The target is an mRNA interferase toxin of the RelE/StbE family, from a type II toxin-antitoxin system of Candidatus Uhrbacteria. The site is a largely helical surface near its N terminus, bordered by strands.

Target sequence: MYVIVPSKRFRRQVKQLRKADSKLLDQLNGAIETLRLGKTLPRQNNDHSLMGSMRKFRECHIAPDWLLIYRKDEKVLLLELTATGTHTKLFD

Starting design, a 124-residue nanobody (VHH): QVQLQESGGGLVQAGGSLRLSCAASGRTSSRFTVGWFRQAPGKEREFVAAVYGRSGTTYYADSVKGRFTISRDNAKNTVFLQMNSLKPEDTAVYYCAGQVVSFNAPDSDDYDYWGKGTQVTVSS

In silico complex, binder last:
Amino acid sequence: MYVIVPSKRFRRQVKQLRKADSKLLDQLNGAIETLRLGKTLPRQNNDHSLMGSMRKFRECHIAPDWLLIYRKDEKVLLLELTATGTHTKLFD
Amino acid sequence: QVQLQESGGGLVQAGGSLRLSCAASGRTSSRFTVGWFRQAPGKEREFVAAVYGRSGTTYYADSVKGRFTISRDNAKNTVFLQMNSLKPEDTAVYYCAGQVVSFNAPDSDDYDYWGKGTQVTVSS
């Protein structure tokens, strides 16, 4: 089981989700719990590494245009929740 | 919108027991983390216990381990805090709180919805 370390950016972004659609919240919570337990995300989440200098980070798809960005350190069982949001909000 | 309502507070002698309830209504989910916090006069709000997300993993502050038990009844959207072997230092207003994205159980700043609180008074 991983210890979750949320980034400052992630904390701000999830506060914006307090009134979000329950389906989105259920899918995000499901992904976070799967990762916390050290389990592999289902194929439908399209979980993959980011490129270049960000290759330590992973991206997974919570919904068609909603992403979770995270990093795992398997040596110390740390799960950093880096950011969540639409592709535009996260990368543009 | 989520509404949280605490009940079950009151006056009890040291060594006694109380059971607090936190009933949730509105856009609730069993996947939310529900936590209990307490605040005594002149003190900062402190974490008591939480039932984490869908997995139902429980967390307890060291000061209440072995004495308090948190549980969830998903059919009734209700979380309970069973408080046994109560001590005068347990005297506080107890708040239930909900975290709609479950990632961090003990930090009050990460909870989105709060009840109004229920007073627990433990006499010596």

Numbering is sequential along each chain, and residues belong to the binder unless marked as the target's. The structures and effects on binding are a prediction model's estimates, presumably sensible but never measured.

## Variant 1: F103Y, N104Q

In CDR3, F103 lies against target I4, P6, F10, R11 and V14, while N104 grazes target R11. Mutating both is computed to be unfavorable. Y103 keeps target I4, P6 and F10 but leaves the others, and Q104 only brushes target I4. A hydroxyl may suit this mostly nonpolar patch poorly, though N104Q could share the blame.

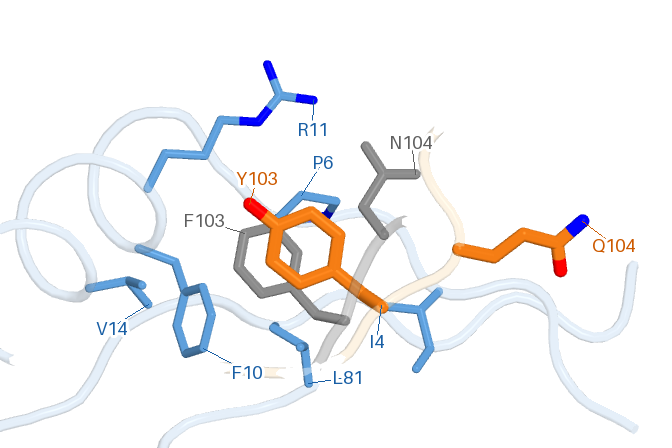
F103Y and N104Q, with old side chains in gray, new ones in orange, and target I4, P6, F10, R11 and V14 in blue. Only one of the repeated predictions is pictured each time, with dashes for its possible hydrogen bonds; some don't hold up in repeat predictions, and the text doesn't count them.

## Variant 2: T57S, Y113A

T57 in CDR2 is in faint contact with target R36. Y113 in CDR3 rests on target R18 and hydrogen bonds to its backbone. Predicted binding is essentially unchanged, so the starting design stays. S57 skims target L37 and A113 has no lasting contact, which suggests that the tyrosine's interactions are dispensable.

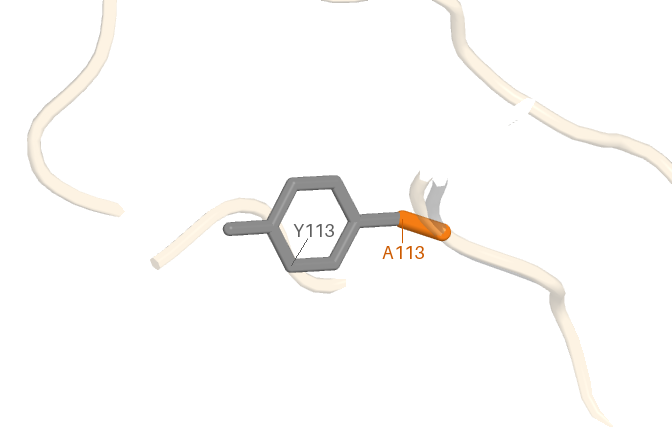
Y113A, with the old binder laid onto the new pose and no target residue near enough to draw.

## Variant 3: R31N, F103W

R31 in CDR1 just reaches target D26, and F103 occupies the patch around target F10. This variant is a poorer predicted binder. N31 hydrogen bonds to target D26 and meets target N29, while W103 retains the patch except for target R11. Since position 31 gains contacts, the bulky indole is the likelier cause.

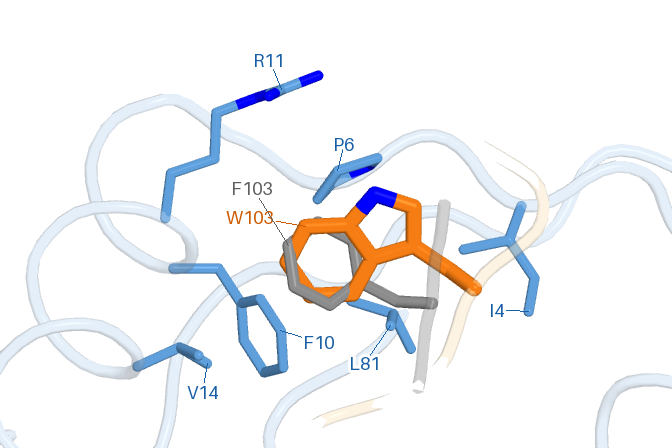
F103W beside target I4, P6, F10, R11 and V14.

## Variant 4: S29R, V101L

S29 in CDR1 hydrogen bonds to target D26, and V101 in CDR3 sits against target V14 and L28. The pair is computed to be neutral and is not kept. L101 also reaches target R18 and L25, but R29 lacks the hydrogen bond and D110 loses its salt bridge to target R11. Added packing may offset the polar losses.

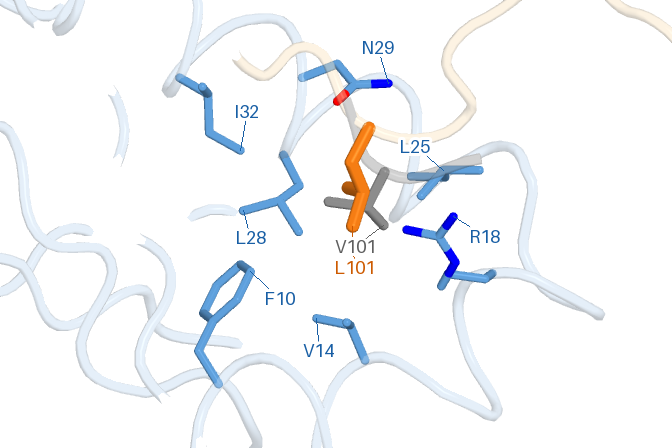
V101L among target V14, R18, L25 and L28.

## Variant 5: R31I, D110Y

R31 lightly touches target D26, while D110 in CDR3 forms a salt bridge with target R11. There is no clear predicted gain or loss, and the starting design remains. I31 makes no stable contact, Y110 lies on target P6 and R11, and N104 gains a backbone hydrogen bond with target I4. These contacts may stand in for the charge pair.

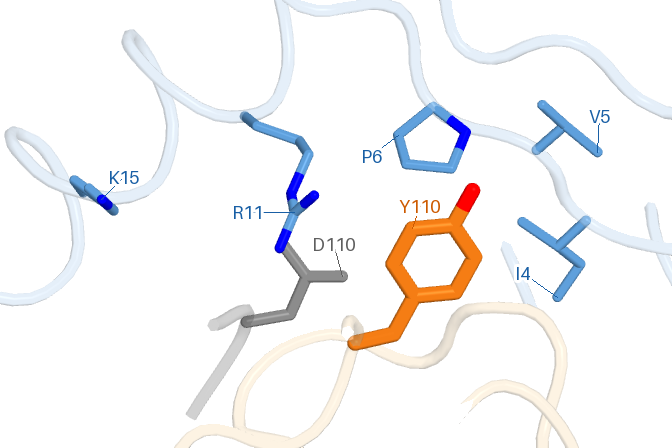
D110Y near target I4, P6 and R11.

## Variant 6: R27Y, Y52L

R27 in CDR1 has no consistent partner, whereas Y52 in CDR2 leans on target E33 and R36. The result is a predicted loss. Y27 finds target S22, but L52 hardly reaches the tyrosine's partners. A broad ring probably supports those long charged side chains better than leucine does.

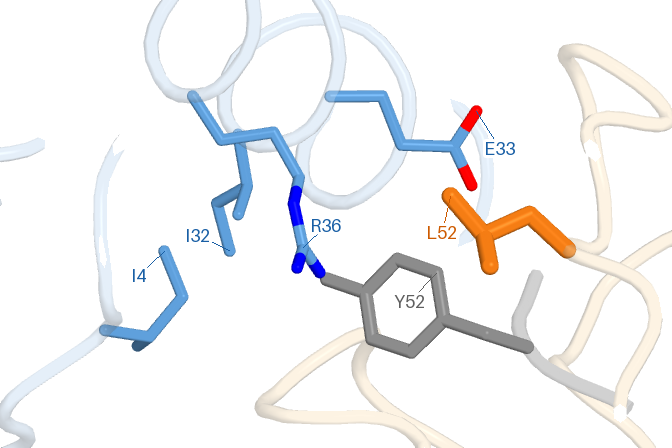
Y52L with target I4, I32, E33 and R36.

## Variant 7: S55I, V101R

S55 in CDR2 hydrogen bonds to target E33 and R36, and V101 contacts target V14 and L28. The variant is expected to be a much weaker binder, and it cannot be placed reliably on the target. Either mutation could be responsible: one removes a bonding hydroxyl, and the other brings a long, charged side chain to a hydrophobic surface.

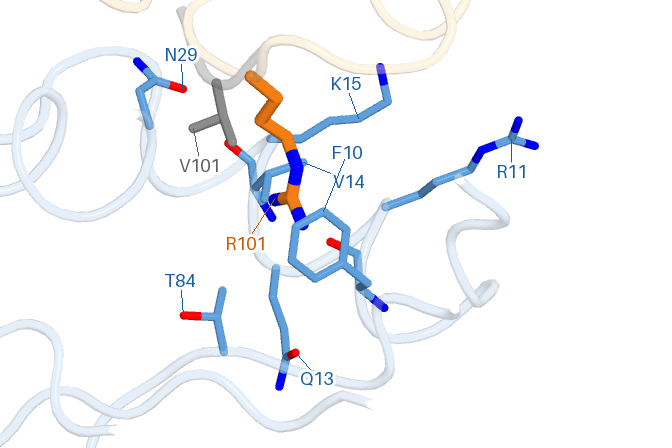
V101R laid onto the earlier design's pose, near target F10, R11, V14 and N29.

## Variant 8: S29Q, F103Y

S29 bonds to target D26, and F103 covers the patch from target I4 to V14. Together the mutations are computed to be unfavorable. Q29 has no settled contact, and Y103 loses target R11. Variant 4 gave up the S29 bond without a net cost, so suspicion falls on F103Y, which this variant shares with variant 1.

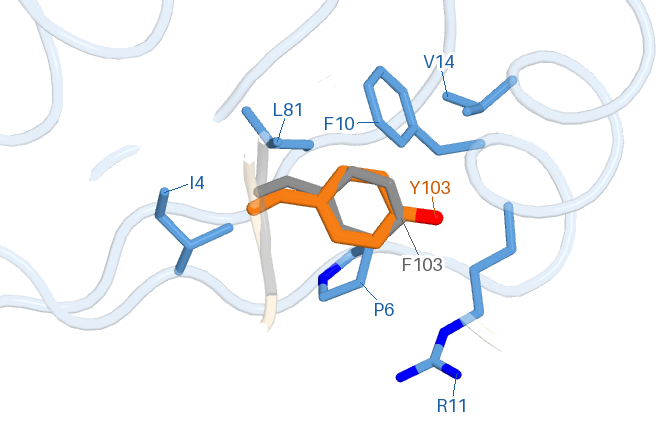
F103Y against target I4, P6, F10, R11 and V14.

## Variant 9: Y59A, V100T

Y59 in CDR2 grazes target R36. V100 in CDR3 rests on target R18, with its backbone hydrogen bonded to target N29. This is a predicted gain, and the variant becomes the best design so far. A59 is out of steady contact, and T100 keeps only the backbone bond. Threonine may suit the polar surroundings, but the contacts do not explain the gain.

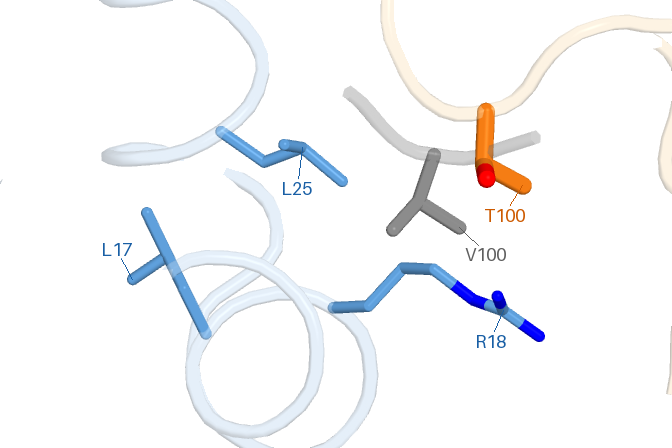
V100T beside target L17, R18 and L25.

## Variant 10: Y52E, T57I, D110E

Y52 lies against target E33 and R36, T57 skims target M1, R36 and L37, and D110 now only brushes target R11. The predicted loss is large, and no dependable binding pose emerges. Replacing the ring with a negative charge next to target E33 is a plausible cause, although the other mutations may contribute.

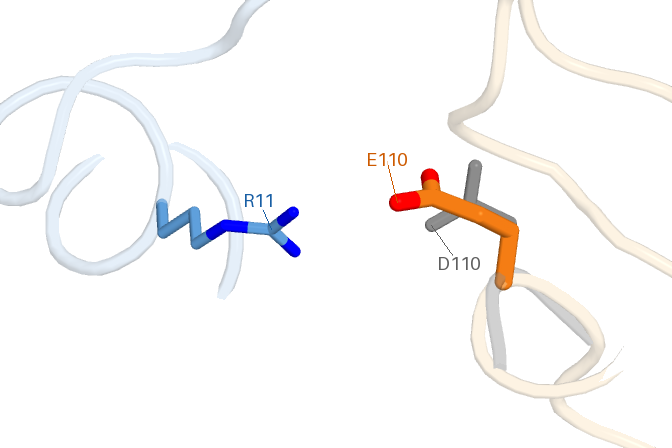
D110E laid onto the earlier design's pose, with target R11.

## Variant 11: N104D, D109E

N104 now sits against target I4 and hydrogen bonds to its backbone, while D109 in CDR3 has no regular partner. The variant is a far poorer predicted binder. D104 retains only faint contact with target I4 and R36, and E109 stays unengaged. R54 in CDR2 also loses its packing on target N29, G30 and E33. Aspartate lacks the amide's hydrogen bond donor, which may matter along this strand.

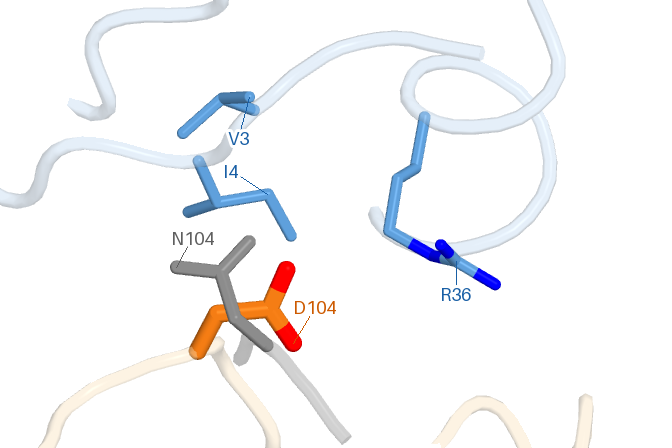
N104D next to target V3, I4 and R36.

## Variant 12: V34T, T57V

V34 in CDR1 makes no lasting contact, and T57 is at the fringe of target M1, L37 and R36. The pair is computed to be favorable, and both mutations join the best design so far. V57 settles onto target M1 and L37, and Y52 gains a hydrogen bond to target R36. Valine probably matches its nonpolar neighbors better, though T34, still out of contact, could act indirectly.

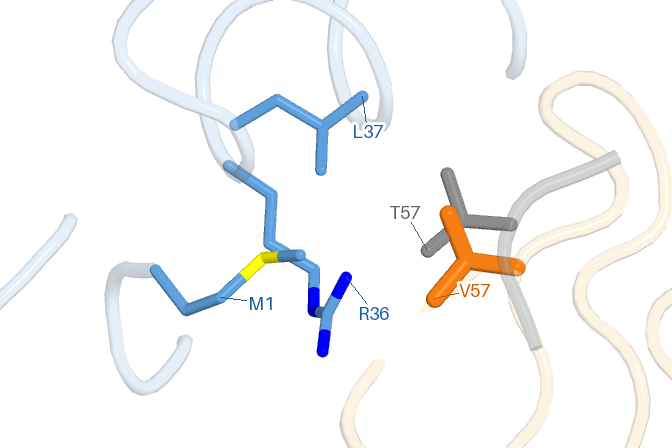
T57V with target M1, R36 and L37.

## Variant 13: F32M, V101G, N104Q

F32 in CDR1 brushes target N29, V101 meets target V14, and N104 bonds to the backbone of target I4. The combination is computed to be strongly unfavorable, leaving the binder's placement uncertain. Glycine removes a hydrophobic contact and may loosen CDR3, while glutamine may be too long for the strand. Neither effect can be separated from that of F32M.

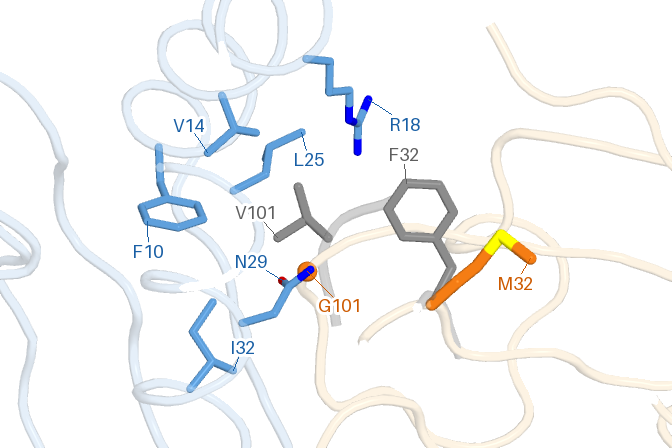
V101G and F32M laid onto the earlier design's pose, near target F10, V14, L25 and N29.

## Variant 14: S29E, S30I, N104D

In CDR1, S29 now only skims target S22 and D26, and S30 grazes the latter. N104 holds target I4. A much weaker binder is expected. Yet I30 rests on target S22 and L25, and D104 keeps the strand bond while adding a salt bridge to target R36.

Meanwhile, Y52 loses its hydrogen bond to that arginine and its packing on target E33. Both N104D variants lose CDR2 contacts, so disruption by the new charge fits them better than a missing strand bond does.

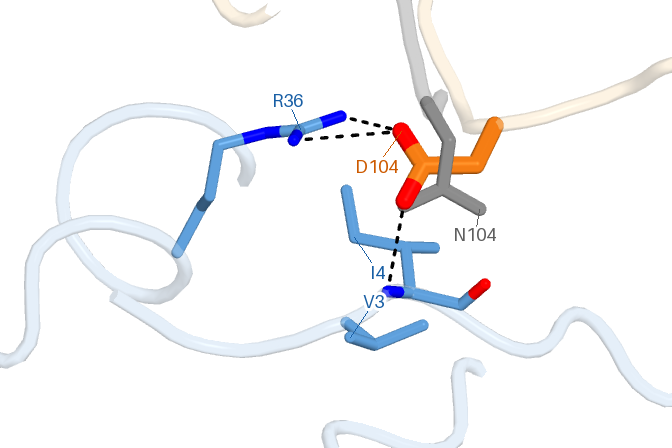
N104D alongside target V3, I4 and R36.

## Variant 15: S30F, S55G

S30 is marginally in touch with target D26, while S55 bonds to target E33 through both backbone and side chain. These mutations bring a large predicted loss. F30 finds no stable partner, and G55 scarcely reaches target E33. R54 also lets go of that glutamate, and Y52 loses its bond to target R36. The serine likely helps organize CDR2.

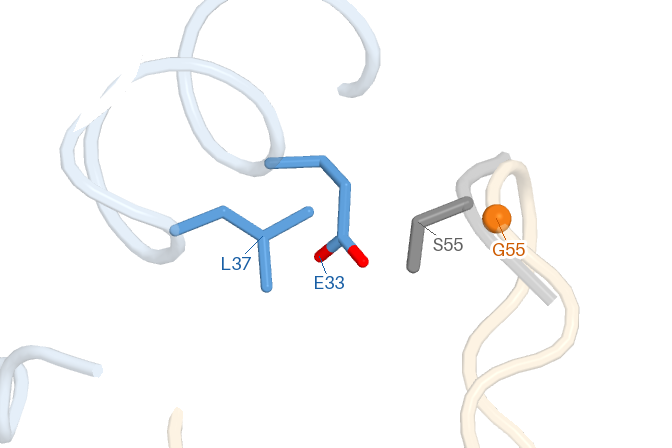
S55G near target E33 and L37.

## Variant 16: R54K, D110F

R54 lies along target N29, G30 and E33, with a backbone bond to the last, and D110 pairs with target R11. Computed binding is about the same, so neither mutation is kept. K54 preserves the arginine's contacts and adds a salt bridge to target D26, while F110 trades its salt bridge for packing on target P6. The changes may cancel, or each may matter little.

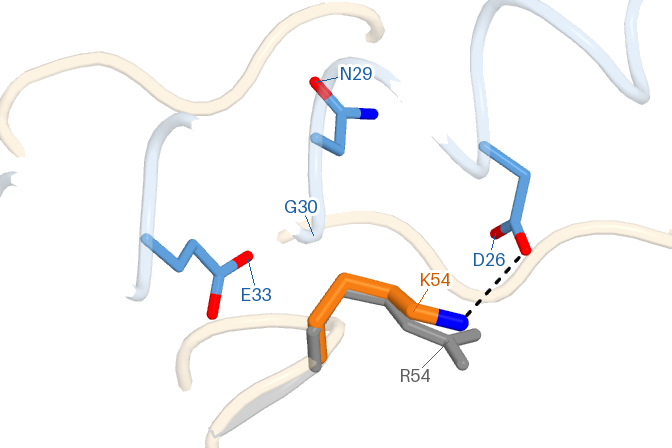
R54K beside target D26, N29, G30 and E33.

## Variant 17: T28I, Y52N

T28 in CDR1 grazes target S22. Y52 rests on target E33 and R36 and hydrogen bonds to the arginine. This is a much poorer predicted binder. I28 has no persistent contact, N52 bonds to target E33 but leaves target R36, and R54 loses its hold on target N29 and E33. As in variants 6 and 10, the missing ring is the likely problem.

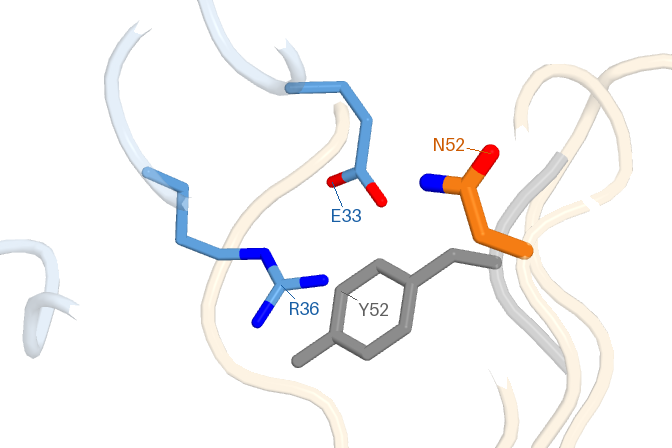
Y52N with target E33 and R36.

## Variant 18: T33V, R54A, S102T

T33 in CDR1 just reaches target E33, and R54 spans target N29, G30 and E33. S102 in CDR3 contacts and hydrogen bonds to target N29 and E33. The variant is expected to be a stronger binder, and all three mutations are kept.

T102 adds a side-chain hydrogen bond to target N29 and packing against target I32. A54 retains the backbone bond to target E33, V33 has no steady partner, and R27 and S29 gain hydrogen bonds to the target. Threonine's extra methyl beside a retained hydroxyl is a plausible benefit, but no variant isolates it.

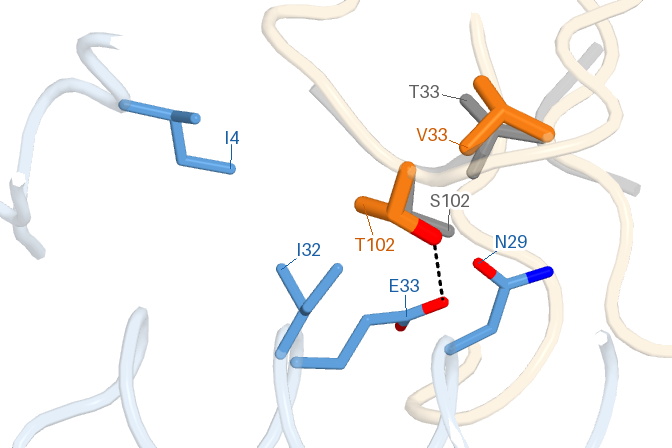
S102T and T33V among target I4, N29, I32 and E33.

## The final design and what the target wants

The best design overall is variant 18, which carries T33V, V34T, R54A, T57V, Y59A, V100T and S102T. It is a far better predicted binder than the start, and its interface is modelled with confidence.

Final sequence: QVQLQESGGGLVQAGGSLRLSCAASGRTSSRFVTGWFRQAPGKEREFVAAVYGASGVTAYADSVKGRFTISRDNAKNTVFLQMNSLKPEDTAVYYCAGQTVTFNAPDSDDYDYWGKGTQVTVSS

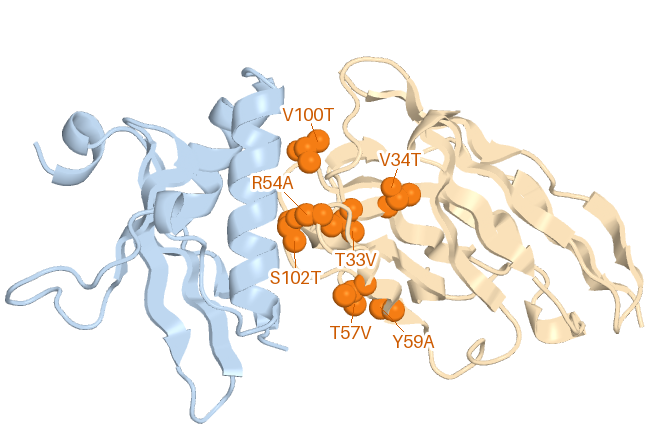
The whole final complex, with the target in pale blue, the binder in pale orange and side chains that differ from the start as orange spheres.

The predictions favor a CDR3 that combines hydrophobic packing with neutral hydrogen bonding groups. Phenylalanine at 103 covers target P6, F10 and L81, and an aliphatic residue at 101, valine or perhaps leucine, meets target V14 and L28. Threonines at 100 and 102 bond to target R18, N29 and E33 between them, while asparagine at 104 holds the strand at target I4. In CDR2, the favored arrangement is tyrosine at 52 across target E33 and R36, with serine at 55 and the backbone of residues 53 to 55 bonding to that glutamate.

Positions 54, 59 and 113 appear able to do without large side chains, and 110 tolerates an aromatic in place of its salt bridge. The predictions argue against a larger or more polar ring at 103, glycine or arginine at 101, aspartate or glutamine at 104, and the loss of Y52 or S55. Because every variant combines mutations, these preferences are inferences, best supported at 52, 103 and 104, where the pattern recurs.